User: The target is a DUF7668 domain-containing protein from Flammeovirga sp. SJP92: MLMIKEVNTHNLKVVVLHIINTLSQLKFKELLDNLEYDEYYNWTPELLENVISNYGFPEESLGEYRISSISDYNEKIISDNIIDHEDGTYSLDFEVPLNGEMSDLTISIEIRKSDNSYKIVLGNIRVM

The starting binder is a nanobody: EVQLVESGGGLVQAGGSLRLSCVASGILDDSKLMAWYRQPPGNERDWVATIFRKTIHYADSVKGRFTVSRDNAKNTLYLQMNSLEPEDTATYYCWDLSDDIWGQGTLVTVSS

Folding the sequences together gives this model.
């Protein structure tokens, strides 16, 4: 499971880069094997690909969108969108690049306290 | 506390190769999210690559030229750098994000 020691903008930027770049390589199964996800969403590798390729809509056939790789992410966007729930949980919504351009397709993650670290939990993927 | 020590830096001609090592004083296994960063002279740190288990990502500027690998038996993370360019001149750092530990860095200078 993907874990981080501290919740700060720099650590979360690296987590965001990891998630985006894993998805850009079409490594959907590997992401779900290495990342917890909220059971409410019932993610499978196939659903993840279909939702992303269809701009956030769960279609049966593949759409035309693909997450593009990135080498950096704006730290101000991360710091502005971190929510501290004050119970040992944080959440972060981040937009992802599609077909070479940043889009409003948004991935949500939760950052949950676990022992001396925080685990990264995949939430929803949708247009906000 | 766990320490990370980078080595293998030096002076190299453009087109050359270097292999950097990052040795951990504690256990380094595939459960750690590890990264390579570099800081060009007078500039901010730039992301180079990350590795988590079998998943490796590279910055566009190094893709195809740099290779990350991990030897868990030796508690060592490697960065193989090929086809070096003067723009690769920087201090290279390894980082254990899972434990939030940085190395001290190793200087790479690529001359034209």

Where do they meet?

Expert: The site is a helical face of the target, including His10, Asn11, Val14, His18, Thr22 and Asn34, bordered by its N-terminal residues and the loop around Ser71. The nanobody's CDR3 lies along the N-terminal stretch, CDR2 covers the area around His18, and CDR1 and the framework contribute too. Numbering is sequential along each chain, not an antibody scheme. All structures and binding changes here are computed predictions, not lab measurements.

Each variant is compared with the baseline, the best design so far.

User: Should D100Q be avoided?

Expert: Yes, predicted binding drops. Asp100 in CDR3 sits near the target's Glu6, so removing its charge might seem helpful, yet the glutamine variant cannot be placed reliably. The contacts don't explain why.

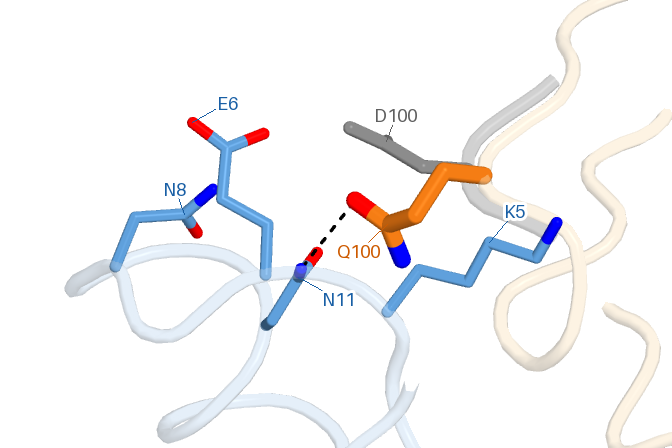
D100Q beside target Lys5, Glu6, Asn8 and Asn11, with the old side chain gray, the new one orange and target residues blue. Here and below, any dashes link polar atoms that lie close in one sampled model; a bond that most other predictions lack is treated as absent in the text.

User: How does F52L with S98T look for binding?

Expert: Unremarkable, with predicted binding about unchanged. In CDR2, Leu52 keeps phenylalanine's contacts with target His18 and Asn34 but loses Leu2. In CDR3, Thr98 retains the backbone pairing with target Lys5, and touches Met3 instead of hydrogen-bonding to it. The baseline stays.

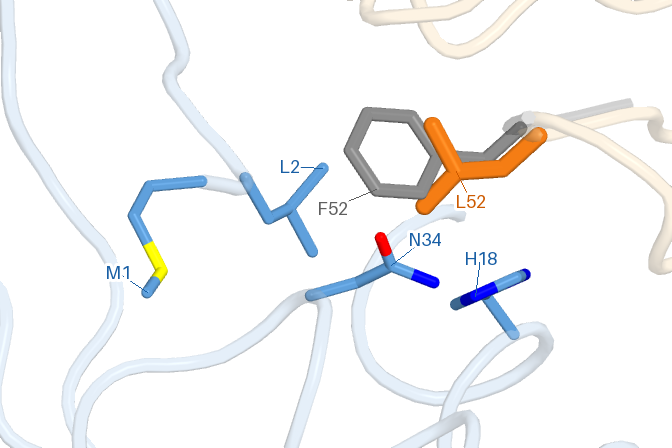
F52L with target Met1, Leu2, His18 and Asn34.

User: Briefly: R53V and binding?

Expert: No real effect is predicted. Arg53 in CDR2 rests against target Asn34 and hydrogen-bonds to it. Valine keeps only the packing, so that bond seems dispensable here. The mutation is not kept.

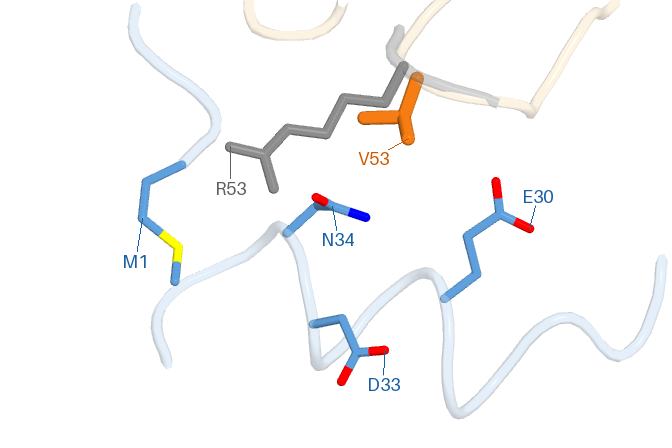
R53V with target Met1, Glu30, Asp33 and Asn34.

User: Should S98R with D100E be avoided?

Expert: Not necessarily; the pair is neutral in the model, though not adopted. Arg98 keeps the backbone pairing with target Lys5 but loses serine's bond to Met3. Glu100, still near Glu6, reaches Lys5 and hydrogen-bonds to Asn8. Contacts gained and lost elsewhere may balance out.

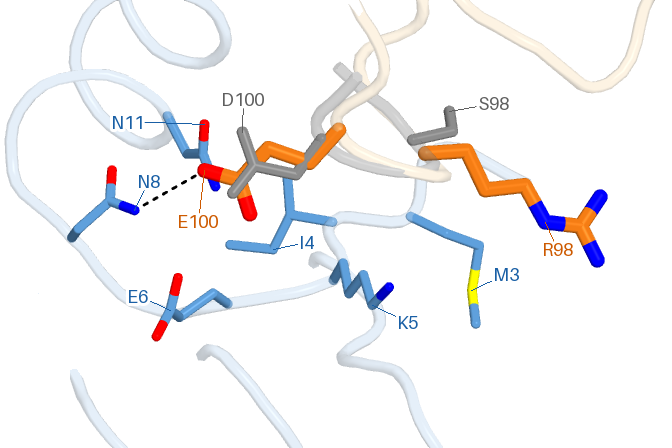
S98R and D100E with target Met3 to Glu6, Asn8 and Asn11.

User: How does T50V look?

Expert: Predicted binding is much the same. Thr50 in CDR2 only grazes target Val14 and His18. Valine, similar in shape but nonpolar, settles against Val14. The framework gains hydrogen bonds through Tyr37 and Trp47 but loses Asp60's bond to target Ser71. Thr50 stays.

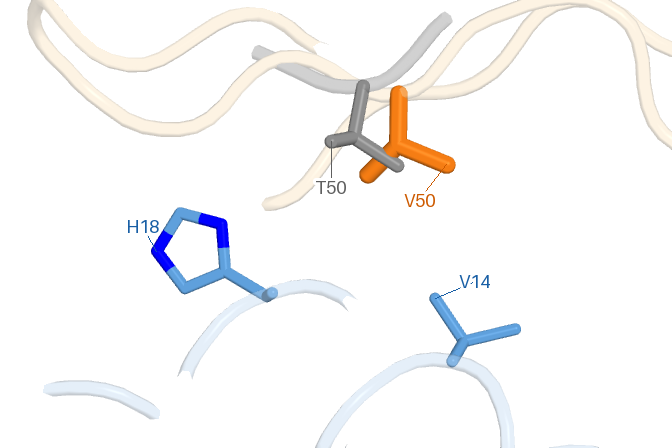
T50V with target Val14 and His18.

User: Briefly: L33M and binding?

Expert: It improves predicted binding. Leu33 in CDR1 contacts target Leu2, and the longer, flexible methionine also reaches His18. That reach may outweigh the contacts lost elsewhere, including Ser98's bond to target Met3. This becomes the baseline.

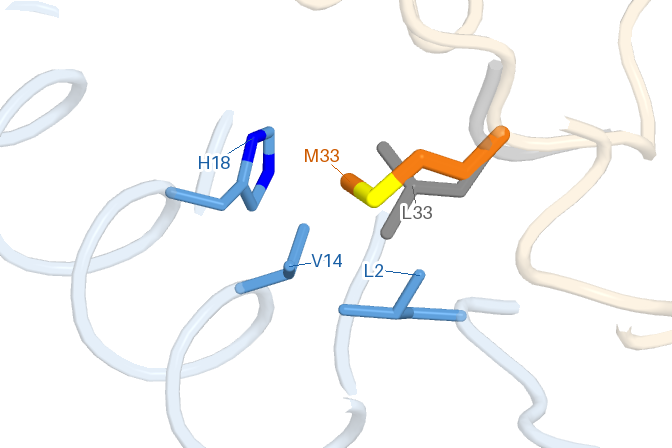
L33M with target Leu2, Val14 and His18.

User: Should L97Y be avoided?

Expert: Yes, predicted binding drops sharply. Leu97 in CDR3 nestles among target Ile4, Asn11 and Val14, and with tyrosine no dependable complex emerges. This largely hydrophobic spot probably suits leucine's size and shape better than a large ring with a polar tip.

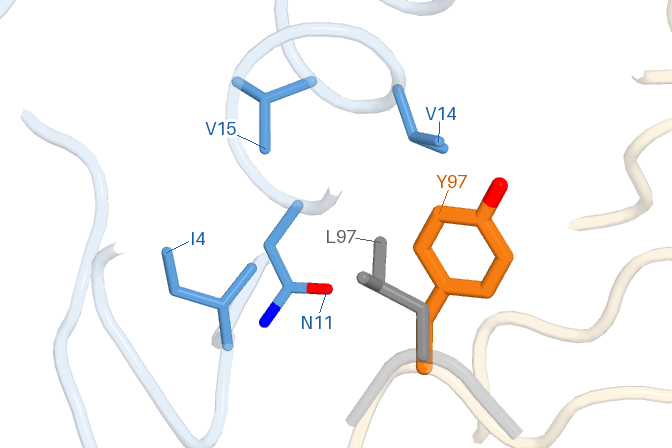
L97Y with target Ile4, Asn11, Val14 and Val15.

User: How does F52W with L97S look?

Expert: Very poor; modelled binding deteriorates badly, and the nanobody's placement becomes uncertain. Tryptophan adds bulk where Phe52 meets target Leu2, His18 and Asn34, while serine removes most of Leu97's hydrophobic surface. Either could be responsible.

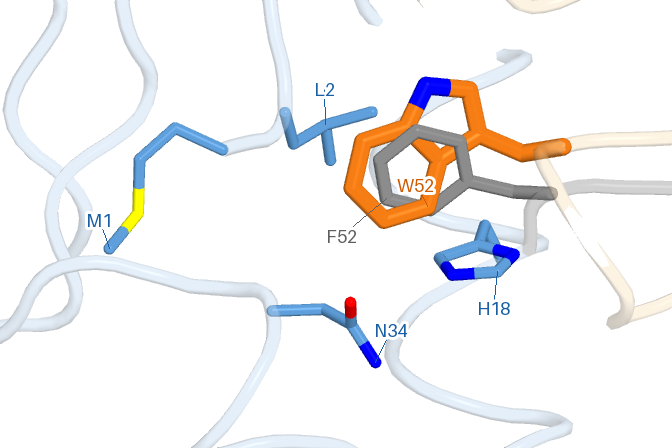
F52W with target Met1, Leu2, His18 and Asn34.

User: Briefly: R53P and binding?

Expert: It severely impairs predicted binding, leaving no trustworthy binding mode. Proline cannot make arginine's hydrogen bond to target Asn34, but neither could the tolerated valine. Its constraint on the CDR2 backbone may be the additional problem.

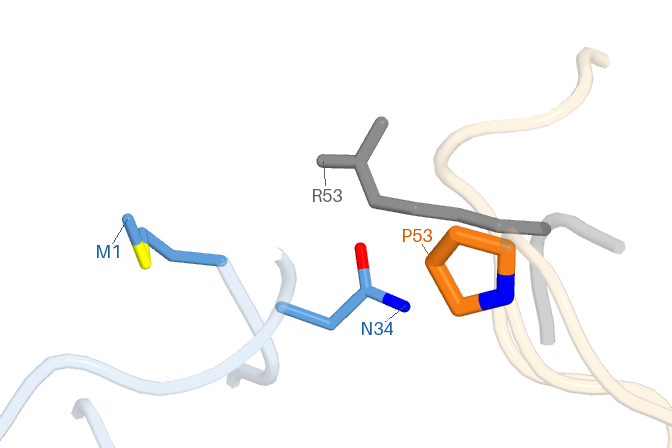
R53P, laid onto the earlier design's pose, with target Met1 and Asn34.

User: Should T55P be avoided?

Expert: Yes, the predicted loss is large. In this baseline, Thr55 of CDR2 touches target His18 and hydrogen-bonds to Glu30. Proline has no hydroxyl or backbone NH to donate and may distort the loop. The model finds no convincing placement.

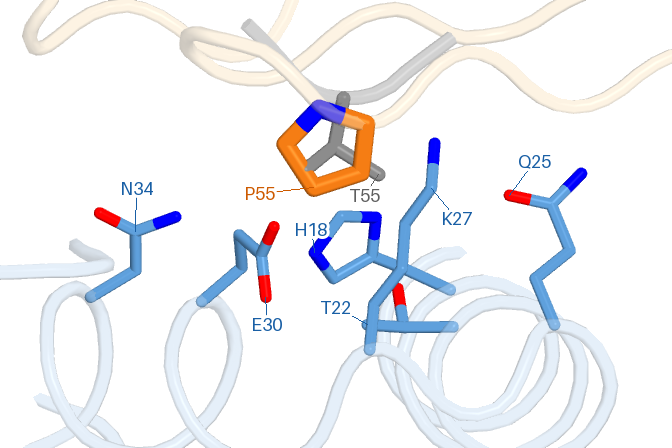
T55P with target His18, Thr22, Gln25, Lys27, Glu30 and Asn34.

User: How does I56T with L97R look?

Expert: Very poor, with far weaker predicted binding and an unresolved pose. Ile56 in CDR2 only brushes target Gln25, whereas arginine brings a charge into Leu97's place beside target Ile4 and Val14. That makes L97R the likelier cause, though the pair doesn't isolate it.

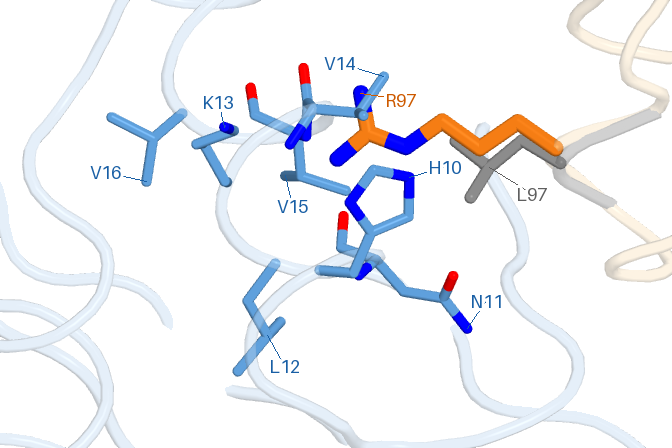
L97R, laid onto the earlier design's pose, with target His10 through Val16.

User: Briefly: D100F and binding?

Expert: It impairs predicted binding. Phenylalanine removes the like-charge pairing with target Glu6 but finds no lasting contact of its own, and the nanobody's Trp95 loses target Val14. Both uncharged replacements for Asp100 fare worse, which hints that an acid suits this polar edge despite Glu6.

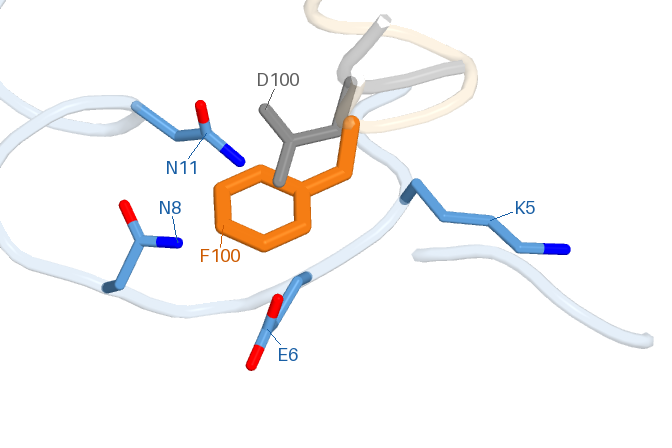
D100F with target Lys5, Glu6, Asn8 and Asn11.

User: Should I56L with S98Y be avoided?

Expert: No, the pair boosts predicted binding and becomes the baseline. Leu56 gains a backbone hydrogen bond to target Gln25. Ser98 makes only glancing contact in the Met33 design, whereas Tyr98 spreads over target Met3, Ile4, Lys5 and Ser117 and pairs with the Lys5 backbone.

Nearby, the nanobody's Asp99 forms a salt bridge with Lys5, Asp100 hydrogen-bonds to Asn8, and Trp102 meets His10. The ring may steady CDR3, but this variant cannot divide credit between the mutations.

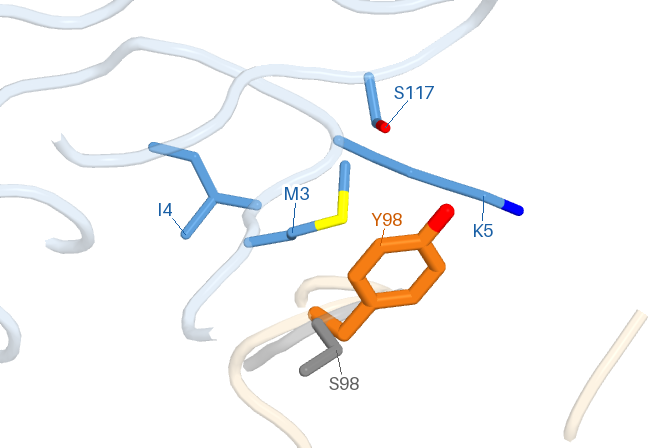
S98Y with target Met3, Ile4, Lys5 and Ser117.

User: How does L56P with Y98S look?

Expert: Very poor; computed binding falls steeply. Pro56 loses the backbone bond to target Gln25. Ser98 hydrogen-bonds to the backbones of target Met3 and Lys5 but lacks the ring's broad coverage, and the new contacts of Asp99, Asp100 and Trp102 vanish. Both mutations may contribute.

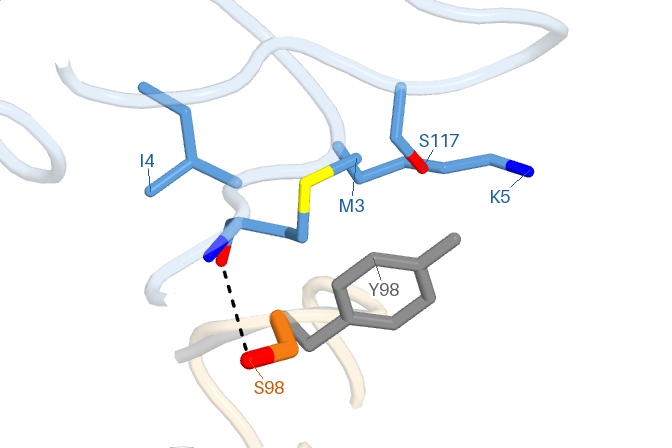
Y98S with target Met3, Ile4, Lys5 and Ser117.

User: Briefly: R53H with L97R, and binding?

Expert: They greatly impair predicted binding, and no reliable pose remains. Histidine shortens the side chain facing target Asn34, while arginine again displaces leucine from Ile4, Asn11 and Val14. Every variant lacking Leu97 fares badly, which points to that position without clearing His53.

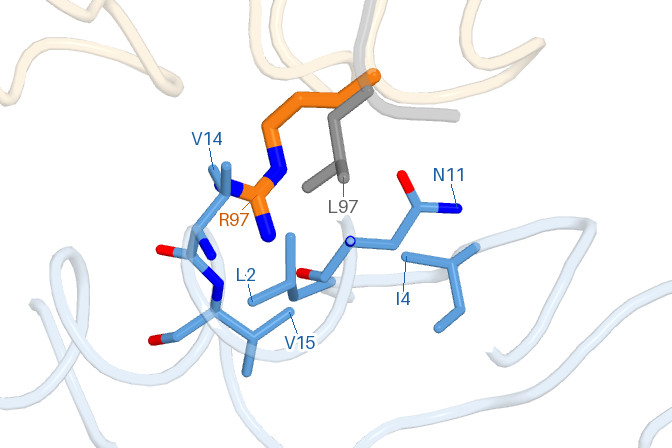
L97R, laid onto the earlier design's pose, with target Leu2, Ile4, Asn11, Val14 and Val15.

User: Should Y98H be avoided?

Expert: Yes, predicted binding drops. Histidine keeps target Met3 and the Lys5 backbone pairing but no longer covers Ile4, Lys5 or Ser117. The Asp99 salt bridge, Asp100's bond to Asn8 and Trp102's contact with His10 also disappear. With Leu56 unchanged, this suggests that tyrosine itself supports the surrounding network.

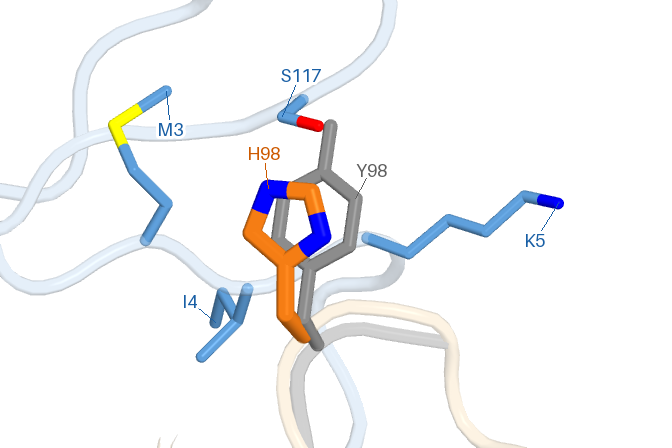
Y98H with target Met3, Ile4, Lys5 and Ser117.

User: How does R53L look?

Expert: Very poor, with a large predicted decline. Leucine still touches target Asn34 but cannot hydrogen-bond to it, and the nanobody's His57 leaves target His18 while gaining a bond to Gln25. Valine lost the same Asn34 bond harmlessly on an earlier baseline, so the contacts don't fully explain this.

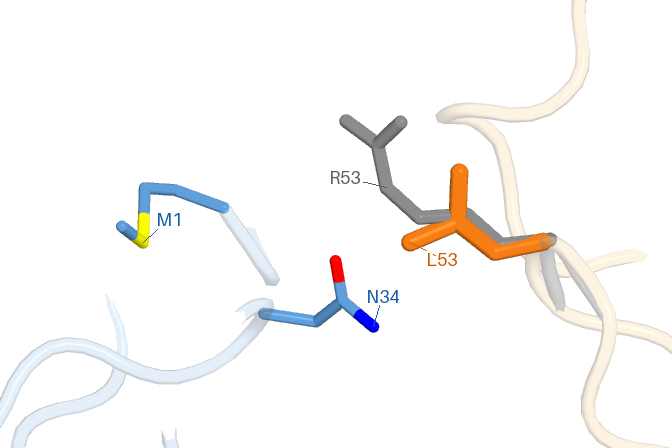
R53L with target Met1 and Asn34.

User: Briefly: M33L and binding?

Expert: It greatly improves predicted binding and sets a new baseline. The restored leucine contacts target Val14 as well as methionine's partners, Leu2 and His18, although Arg53 and Thr55 lose some packing. In the starting design, leucine reached only Leu2. The reversed preference suggests that Leu56 and Tyr98 alter how position 33 sits.

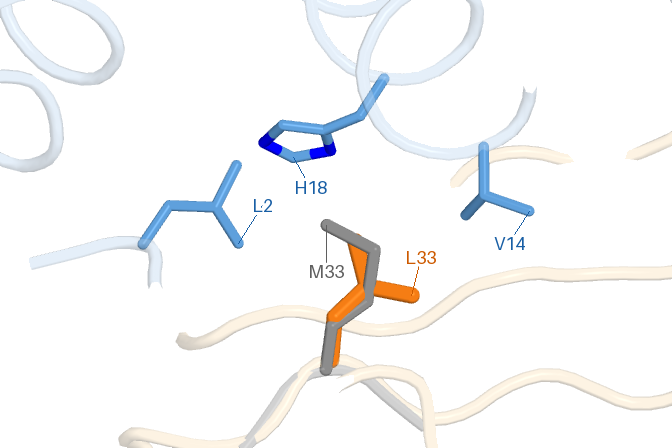
M33L with target Leu2, Val14 and His18.

User: Should L33F with A59Y be avoided?

Expert: No, predicted binding rises, and both are kept. Phe33 meets the same target residues, Leu2, Val14 and His18, with a broader aromatic face. In CDR2, Tyr59 lies against target Ser71, which alanine hardly reached. Framework Trp47 gains contact with target Leu17 and a bond to the Ser71 backbone, and Tyr37 rests on His10. Neither mutation can be credited alone.

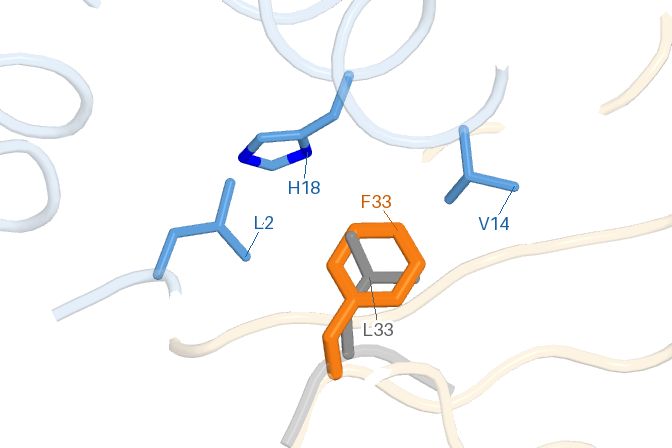
L33F with target Leu2, Val14 and His18.

User: Which design is best overall?

Expert: That last variant, which carries L33F, I56L, A59Y and S98Y relative to the start. It is predicted to bind far better than the starting nanobody, with a confidently modelled interface.

Its sequence is: EVQLVESGGGLVQAGGSLRLSCVASGILDDSKFMAWYRQPPGNERDWVATIFRKTLHYYDSVKGRFTVSRDNAKNTLYLQMNSLEPEDTATYYCWDLYDDIWGQGTLVTVSS

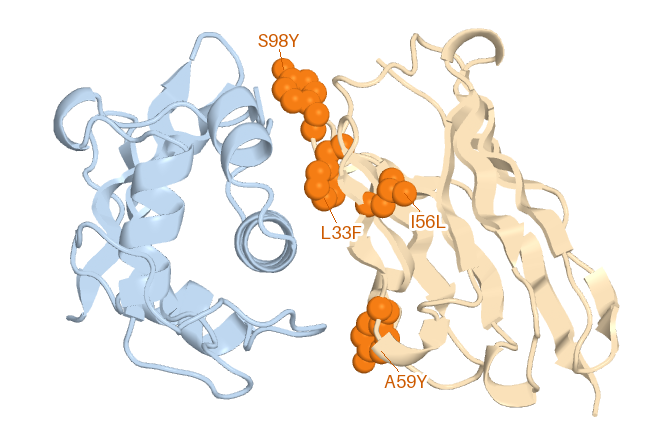
The whole final complex, with the target pale blue, the binder pale orange and side chains that differ from the start as orange spheres.

User: What does this target want from a binder?

Expert: The predictions favor hydrophobic coverage of the target's N-terminal stretch and adjoining helix. That means leucine at binder position 97 against Ile4, Asn11 and Val14, and tyrosine at 98 across Met3, Ile4 and Ser117, its backbone paired with Lys5. Position 33 suits a hydrophobic side chain spanning Leu2, Val14 and His18, with the best choice depending on the rest of the design.

Around that core, the favored design sets the binder's Tyr37, Trp95 and Trp102 against target His10, Phe52, Thr55 and His57 against His18, and Trp47 and Tyr59 against Ser71. Polar links secure the edges, from binder Arg53 to Asn34, the Leu56 backbone to Gln25, Asp99 to Lys5 and Asp100 to Asn8.

The predictions argue against replacing Leu97, shrinking Tyr98, removing the acid at 100, or putting leucine at 53. They also disfavor proline in CDR2 at 53 and 55, and possibly at 56.